# An antibody Fv against a Cyclobacteriaceae PAS domain S-box-containing protein

Target sequence: MSYKTLVLTDLQQTIFWVNAGFQRMTGYAADYAIGKKPTFLQGVSTSEKVKCRIRNKLNTGNRVSEIITNYKKNGLAYDCLITIIPLFDSHQVITHYLALEREAA

Starting Fv, numbered sequentially along its heavy (H:) and light (L:) chains: VH: EVQLQQSGPELVKPGASVKISCKASGYTITNHRINWVKQSHGKSLEWIGDINPSKGRTSYNQKFKARATLTVDKSSSTAYMELRSLTSEDSAVYYCVKSFVFGPNISMFDVWGTGTTVTVSS VL: DIVMTQSPASLAVSLGQRATISCRASKSVSYFDFYLFHWYQQKPGQPPKLLIYLADFLASGVPVRFSGSGSGTDFTLNIHPVEEEDVATYYCQHSSEGRTTFGSGTKLEIK

Backbone model:
Amino acid sequence: MSYKTLVLTDLQQTIFWVNAGFQRMTGYAADYAIGKKPTFLQGVSTSEKVKCRIRNKLNTGNRVSEIITNYKKNGLAYDCLITIIPLFDSHQVITHYLALEREAA
Amino acid sequence: EVQLQQSGPELVKPGASVKISCKASGYTITNHRINWVKQSHGKSLEWIGDINPSKGRTSYNQKFKARATLTVDKSSSTAYMELRSLTSEDSAVYYCVKSFVFGPNISMFDVWGTGTTVTVSS
Amino acid sequence: DIVMTQSPASLAVSLGQRATISCRASKSVSYFDFYLFHWYQQKPGQPPKLLIYLADFLASGVPVRFSGSGSGTDFTLNIHPVEEEDVATYYCQHSSEGRTTFGSGTKLEIK
């Protein structure tokens, strides 16, 4: 299945941009999300172990794919299939992360 | 609302030059590259070049490099394309286009200008 | 340069049916898990409008009856169901480091 949601962040995971799929999936508007870390999507069932694996992979400059439980604006939990790709400048320095996301079936 | 408003139609003679304006509104012009695209009647779209408005740096399609000049006036949020030594093959609609860039290697042309028709009459 | 070969040049489809438009790049346009490949719609007398980006992401405001698919060098735009407002010319495009080319276009008509 193809990804429908894109989230662009800095290295501290502060959101700079989201596509239209973000609001369709999460219920949150882009202007709410921009400038925040994605912690507003997390809740009681969001696994700390999964978050730790994501952080460790990103810290080593590697892409990561995980399923993480998040929460929509209306409070409904959903499982998010997320692939996060580090983006490099012309000097091979990581500048951003791009998350490709979809709701898992 | 992001908009790119272009100058009106141009009727010019062969060998002349044309300078097309593209006024940006609804976003900060220095945050995004401005591209220029040619569309000949009955033909597909052809990229001319782009400009980074904050630094004035340009890249050109080799086909146009000798005859095209891209500039920006940041104070008026207006991009310009000058095309010199015109021939009948330059008769076309010219678009300015805002690109959105996901880092250095990923871009898309998300907002297109209104278009400027240039007619080169012999 | 990457050559974009678009087919068909024109297509007539009945209302409510599926339109399928193909585009082939002469080289792969891959970047990690996605493709630097886009689709545009141009209605008569209007500028082009971004329809699909990165092969299969819908641009803002584009109806879900539009979809993109493909991988490597072969890409497809699907419209289902086709509506009267879809009469337009459709263009594919690749974009990569300071270079971009467009397909020759596919004119969609209602029969």

All structures and binding effects described here were inferred by computation, and none was measured.

## CDR-L2 and CDR-H3

The first trial, L:F57Y, was expected to leave affinity about the same. The phenylalanine lay against target residues Y3, K4 and L6. Tyrosine kept those contacts and added a hydrogen bond to the Y3 backbone, but this brought no evident benefit, and the starting design remained the baseline.

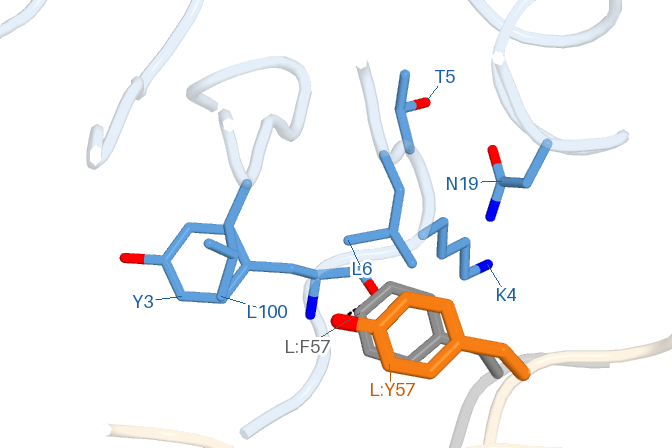
L:F57Y near target Y3, K4 and L6, with the old side chain in gray, the new one in orange and target residues in blue. The close-ups each come from a single predicted structure, whose polar contacts are dashed; the description keeps to bonds found in a majority of the models.

H:G103S, in CDR-H3, was favored by the calculation and became the baseline. Glycine had only grazed target L87, whereas serine settled against it, although H:P104 lost contact with target F88. A small side chain probably filled spare room and restrained the loop.

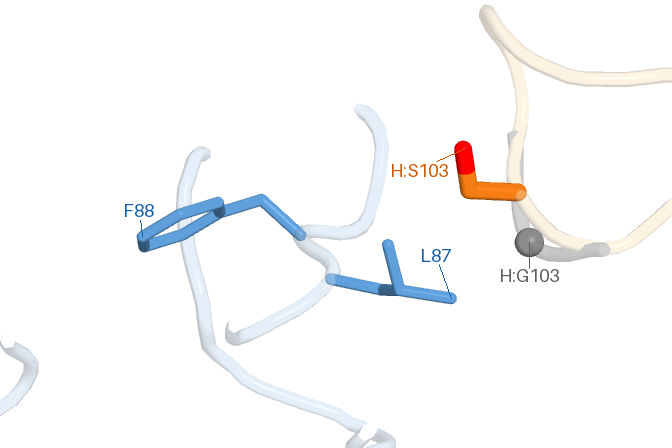
H:G103S beside target L87 and F88.

The replacement L:L54Y was expected to reduce affinity and was dropped. Tyrosine met target L6 more fully than leucine had, but the Fv shifted. H:I106 gained contact with target L87 and L:F32 with I85, while H:F102 left W17 and L98 and H:P104 left D89. The larger ring may have improved its own contact at the expense of CDR-H3.

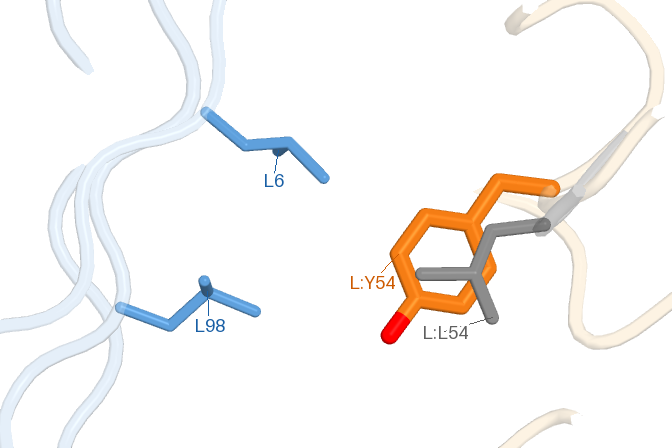
L:L54Y with target L6 and L98.

The calculation disfavored L:L58Y, so the leucine stayed. It had only brushed target A20 and R24, and tyrosine found no stable partner. Such a marginal change in contacts did not readily explain the result.

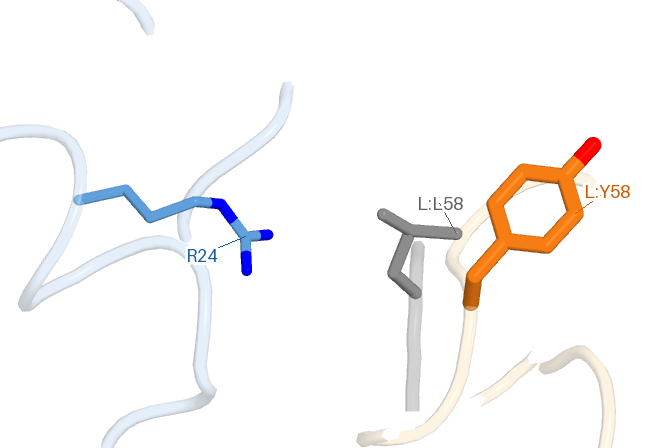
L:L58Y near target R24.

H:I106L was expected to enhance affinity and was carried forward. Leucine rested on target L87, which isoleucine had hardly reached, perhaps because branching farther from the backbone suited that surface. The Fv also moved: H:V101 met target L8, H:F102 traded W17 and L98 for H96, and H:N105 hydrogen-bonded to the F88 backbone, while L:D33 left I85. The benefit may have come from this whole rearrangement.

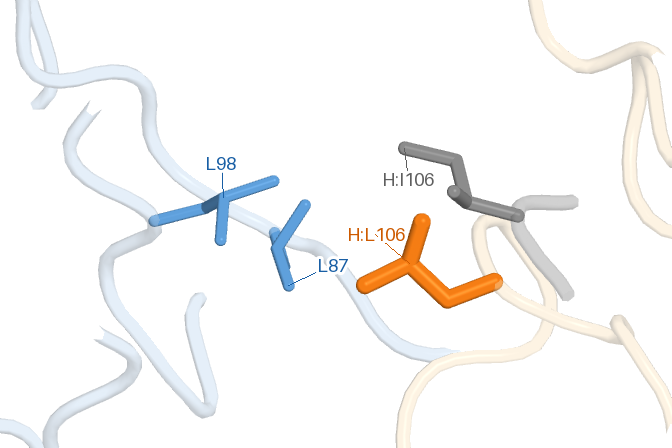
H:I106L with target L87 and L98.

## CDR-L1 and CDR-H3 around the target's I85–F88 strand

In the next trial, L:Y31S was disfavored by the calculation and discarded. The tyrosine had lain against target I85 and hydrogen-bonded to the P86 backbone. Serine held neither contact, and neighboring L:F32 lost P86 as well. A hydroxyl alone was apparently insufficient without the ring's reach and nonpolar surface.

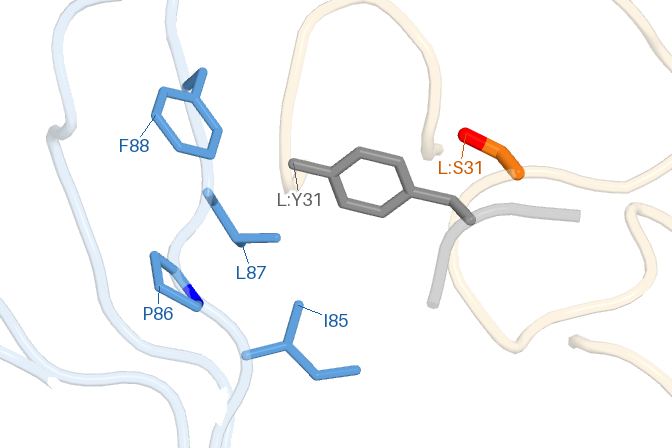
L:Y31S beside the target strand from I85 to F88.

Reduced affinity was expected for L:L36S, which was also set aside. Neither residue touched the target consistently, and elsewhere L:Y31 gained contact with target L87 and L:Y53 a hydrogen bond to N19. The contacts therefore offered no explanation, though the leucine may have supported the shape of CDR-L1.

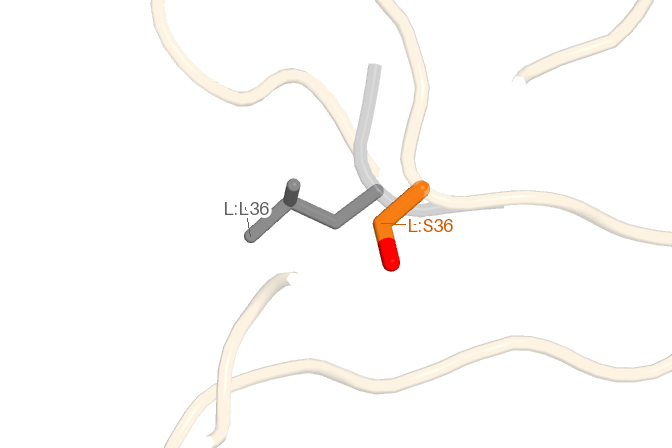
L:L36S, with no target residue close enough to be drawn.

The calculation had no clear preference for H:N105Y, and the baseline kept its asparagine. Tyrosine gave up the hydrogen bond to the backbone of target F88 and only skimmed that residue. Either the bond contributed little or the larger side chain compensated for it.

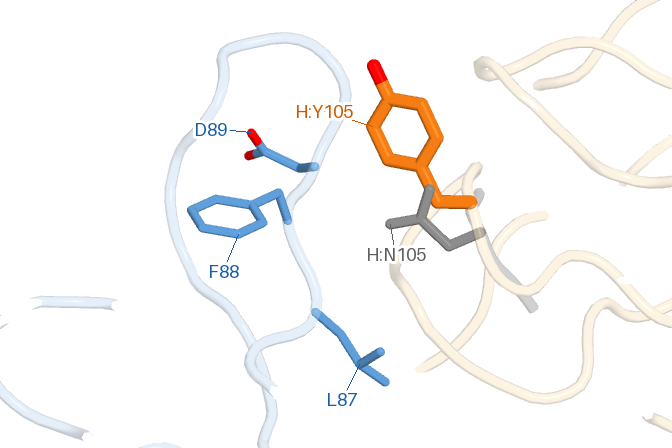
H:N105Y near target L87, F88 and D89.

H:S103G, which restored the original glycine, was strongly disfavored and was not kept. By now the serine both touched target L87 and hydrogen-bonded to the F88 backbone; glycine retained only a faint contact with L87. H:V101 lost target L8, H:N105 lost its hydrogen bond, and H:F102 returned from H96 to W17. Renewed contacts of H:P104 with F88 and L:D33 with I85 did not compensate. The serine seemed to hold the loop in the arrangement adopted with H:L106.

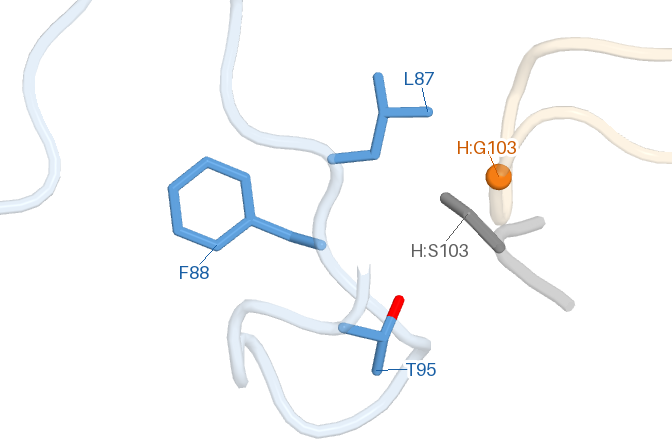
H:S103G with target L87, F88 and T95.

## The surface around target W17

The replacement H:F100L, in CDR-H3, was expected to reduce affinity, so phenylalanine was retained. Both side chains reached target W17, but with leucine H:S103 lost contact with L87. A flat aromatic ring may have matched the tryptophan better and helped position the rest of the loop.

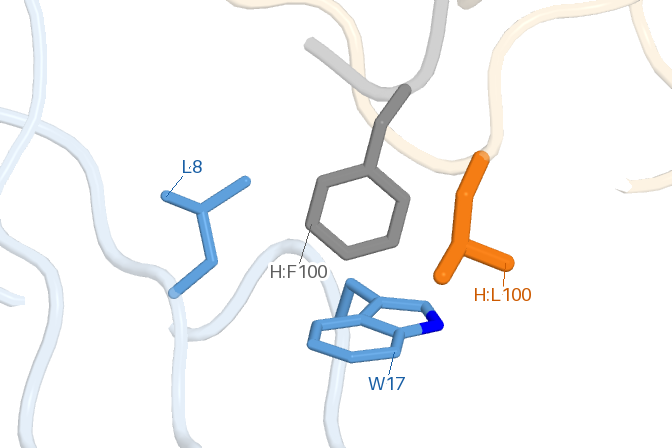
H:F100L beside target L8 and W17.

A large reduction in affinity was expected from the framework replacement L:Y53T, and it was rejected. Tyrosine had covered target L6 and W17, which the short threonine scarcely reached. The Fv shifted, separating H:V101 from target L8, H:S103 from L87 and H:N105 from the F88 backbone. New contacts from H:F100 to L8, H:P104 to S90 and the L:L58 backbone to N19 did not offset this. The tyrosine appeared to brace the whole interface.

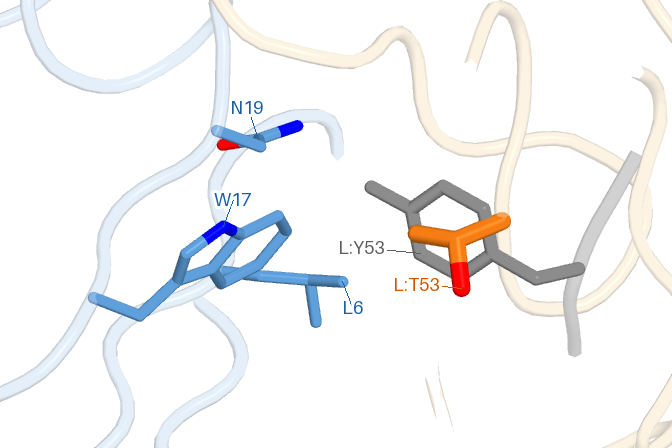
L:Y53T with target L6, W17 and N19.

## The light-chain loops and the tip of CDR-H3

L:D33G, in CDR-L1, was disfavored by the calculation, leaving the baseline unchanged. The aspartate had formed a salt bridge with target R63, which glycine could not supply. L:F32 gained contacts with target N62 and F88 and a backbone hydrogen bond to R63, while L:F34 lost L6 and L98. The missing charge was a likely cause, possibly compounded by a looser loop.

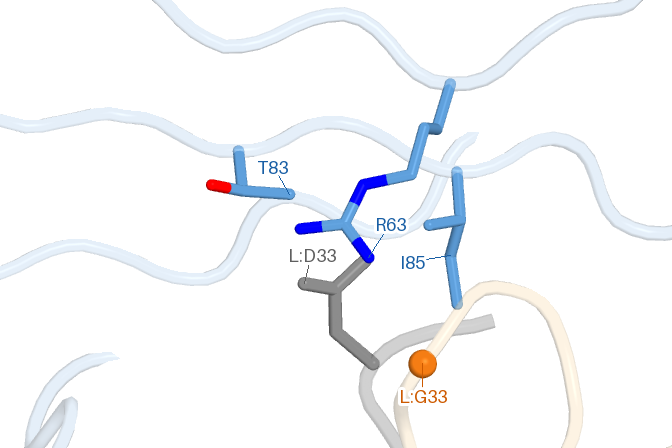
L:D33G near target R63, T83 and I85.

The neighboring replacement, L:F34V, was expected to enhance affinity and entered the baseline. Phenylalanine had spanned target L6, I85, L98 and L100. Valine touched only I85 and L100, while H:P104 gained contact with target S90. A compact hydrophobic side chain may have fitted this aliphatic patch with less crowding, despite covering less of it.

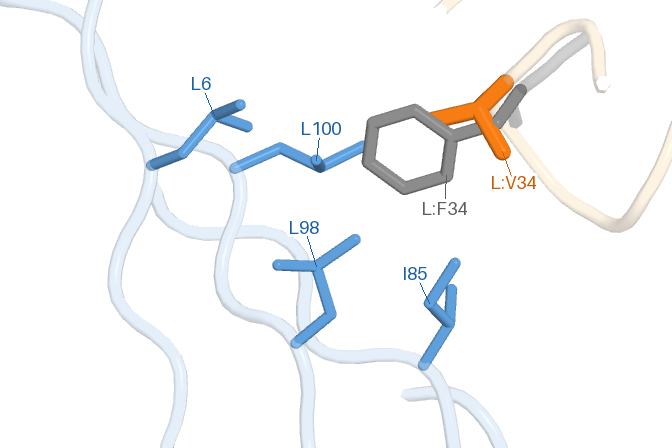
L:F34V among target L6, I85, L98 and L100.

Little change in affinity was expected from L:D56E, in CDR-L2, and it was not adopted. The aspartate had hydrogen-bonded to target S2 in the starting design but no longer had a steady partner. The longer glutamate merely brushed S2 and Y3, probably too lightly to matter.

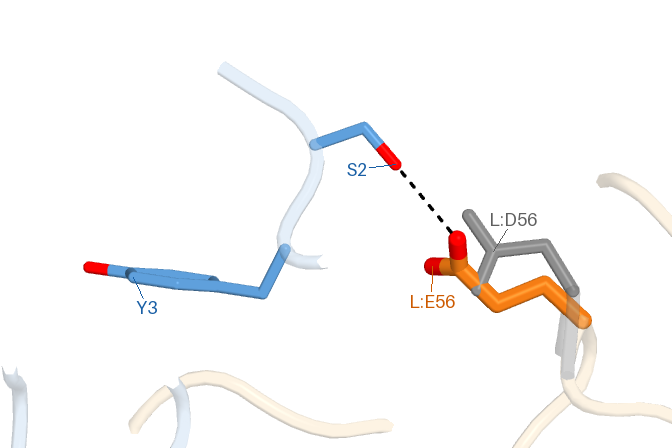
L:D56E near target S2 and Y3.

H:N105R was neither favored nor disfavored, so asparagine again stayed. Arginine lost the hydrogen bond to the target F88 backbone without finding another partner, and H:P104 left S90. Together with the tyrosine trial, this suggested that the bond was dispensable.

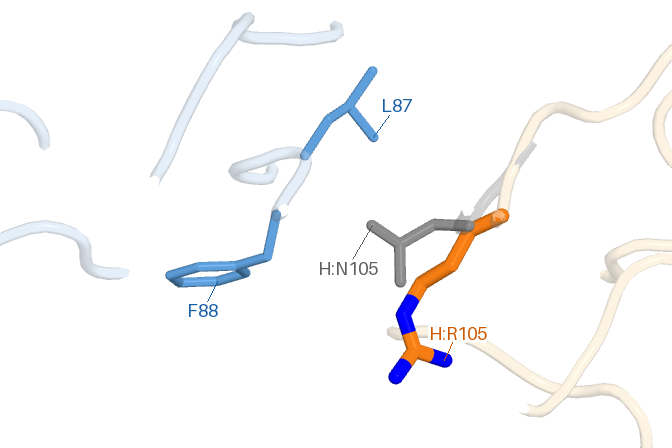
H:N105R near target L87 and F88.

The calculation strongly disfavored L:F32P, and the phenylalanine was kept. Its ring had lain across target R63, I85 and P86, whereas proline barely reached I85, and H:P104 lost S90. Proline removed a broad contact surface and, by constraining the backbone, may also have distorted CDR-L1.

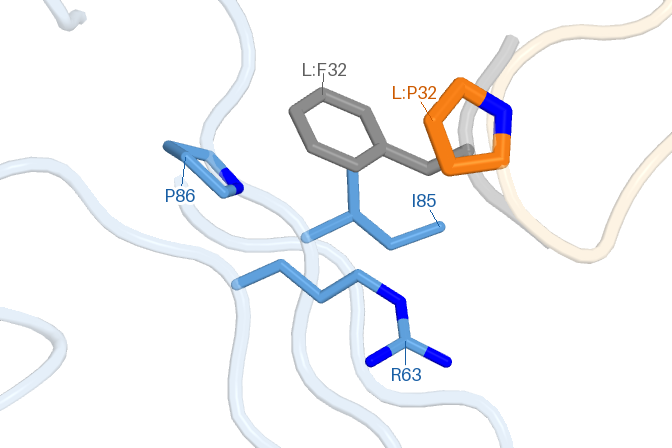
L:F32P with target R63, I85 and P86.

## What the target wants from a binder

The best design carried H:G103S, H:I106L and L:F34V. It had a confidently modelled interface and was strongly favored over the start by the calculation.

Final sequence: VH: EVQLQQSGPELVKPGASVKISCKASGYTITNHRINWVKQSHGKSLEWIGDINPSKGRTSYNQKFKARATLTVDKSSSTAYMELRSLTSEDSAVYYCVKSFVFSPNLSMFDVWGTGTTVTVSS VL: DIVMTQSPASLAVSLGQRATISCRASKSVSYFDVYLFHWYQQKPGQPPKLLIYLADFLASGVPVRFSGSGSGTDFTLNIHPVEEEDVATYYCQHSSEGRTTFGSGTKLEIK

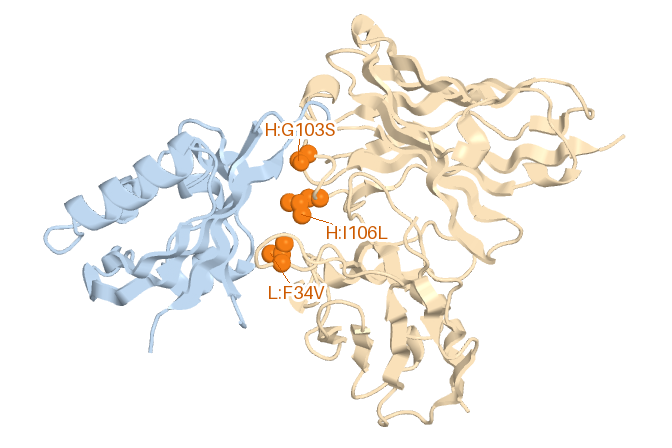
The final complex, with the target in pale blue, the binder in pale orange and the side chains that differ from the start as orange spheres.

The predictions favored a binder that covered the target's hydrophobic strands with well-fitted side chains. Aromatic rings were preferred at L:Y53 over target L6 and W17, at H:F100 against W17, and at L:Y31 and L:F32 along I85 and P86. Target L87 was best served by H:L106 together with the small, polar H:S103, which also hydrogen-bonded to the F88 backbone. The compact L:V34 suited target I85 and L100, and the acidic L:D33 suited R63. H:N105, L:D56 and L:F57 tolerated the replacements tried, without gain.

The predictions argued against replacing the aromatics at H:F100, L:Y31, L:F32 and L:Y53 with smaller residues, placing glycine at H:S103 or L:D33, putting tyrosine at L:L54 or L:L58, or changing L:L36 to serine. An extra contact or hydrogen bond did not by itself raise predicted affinity; how the loops sat together on the target appeared to matter more.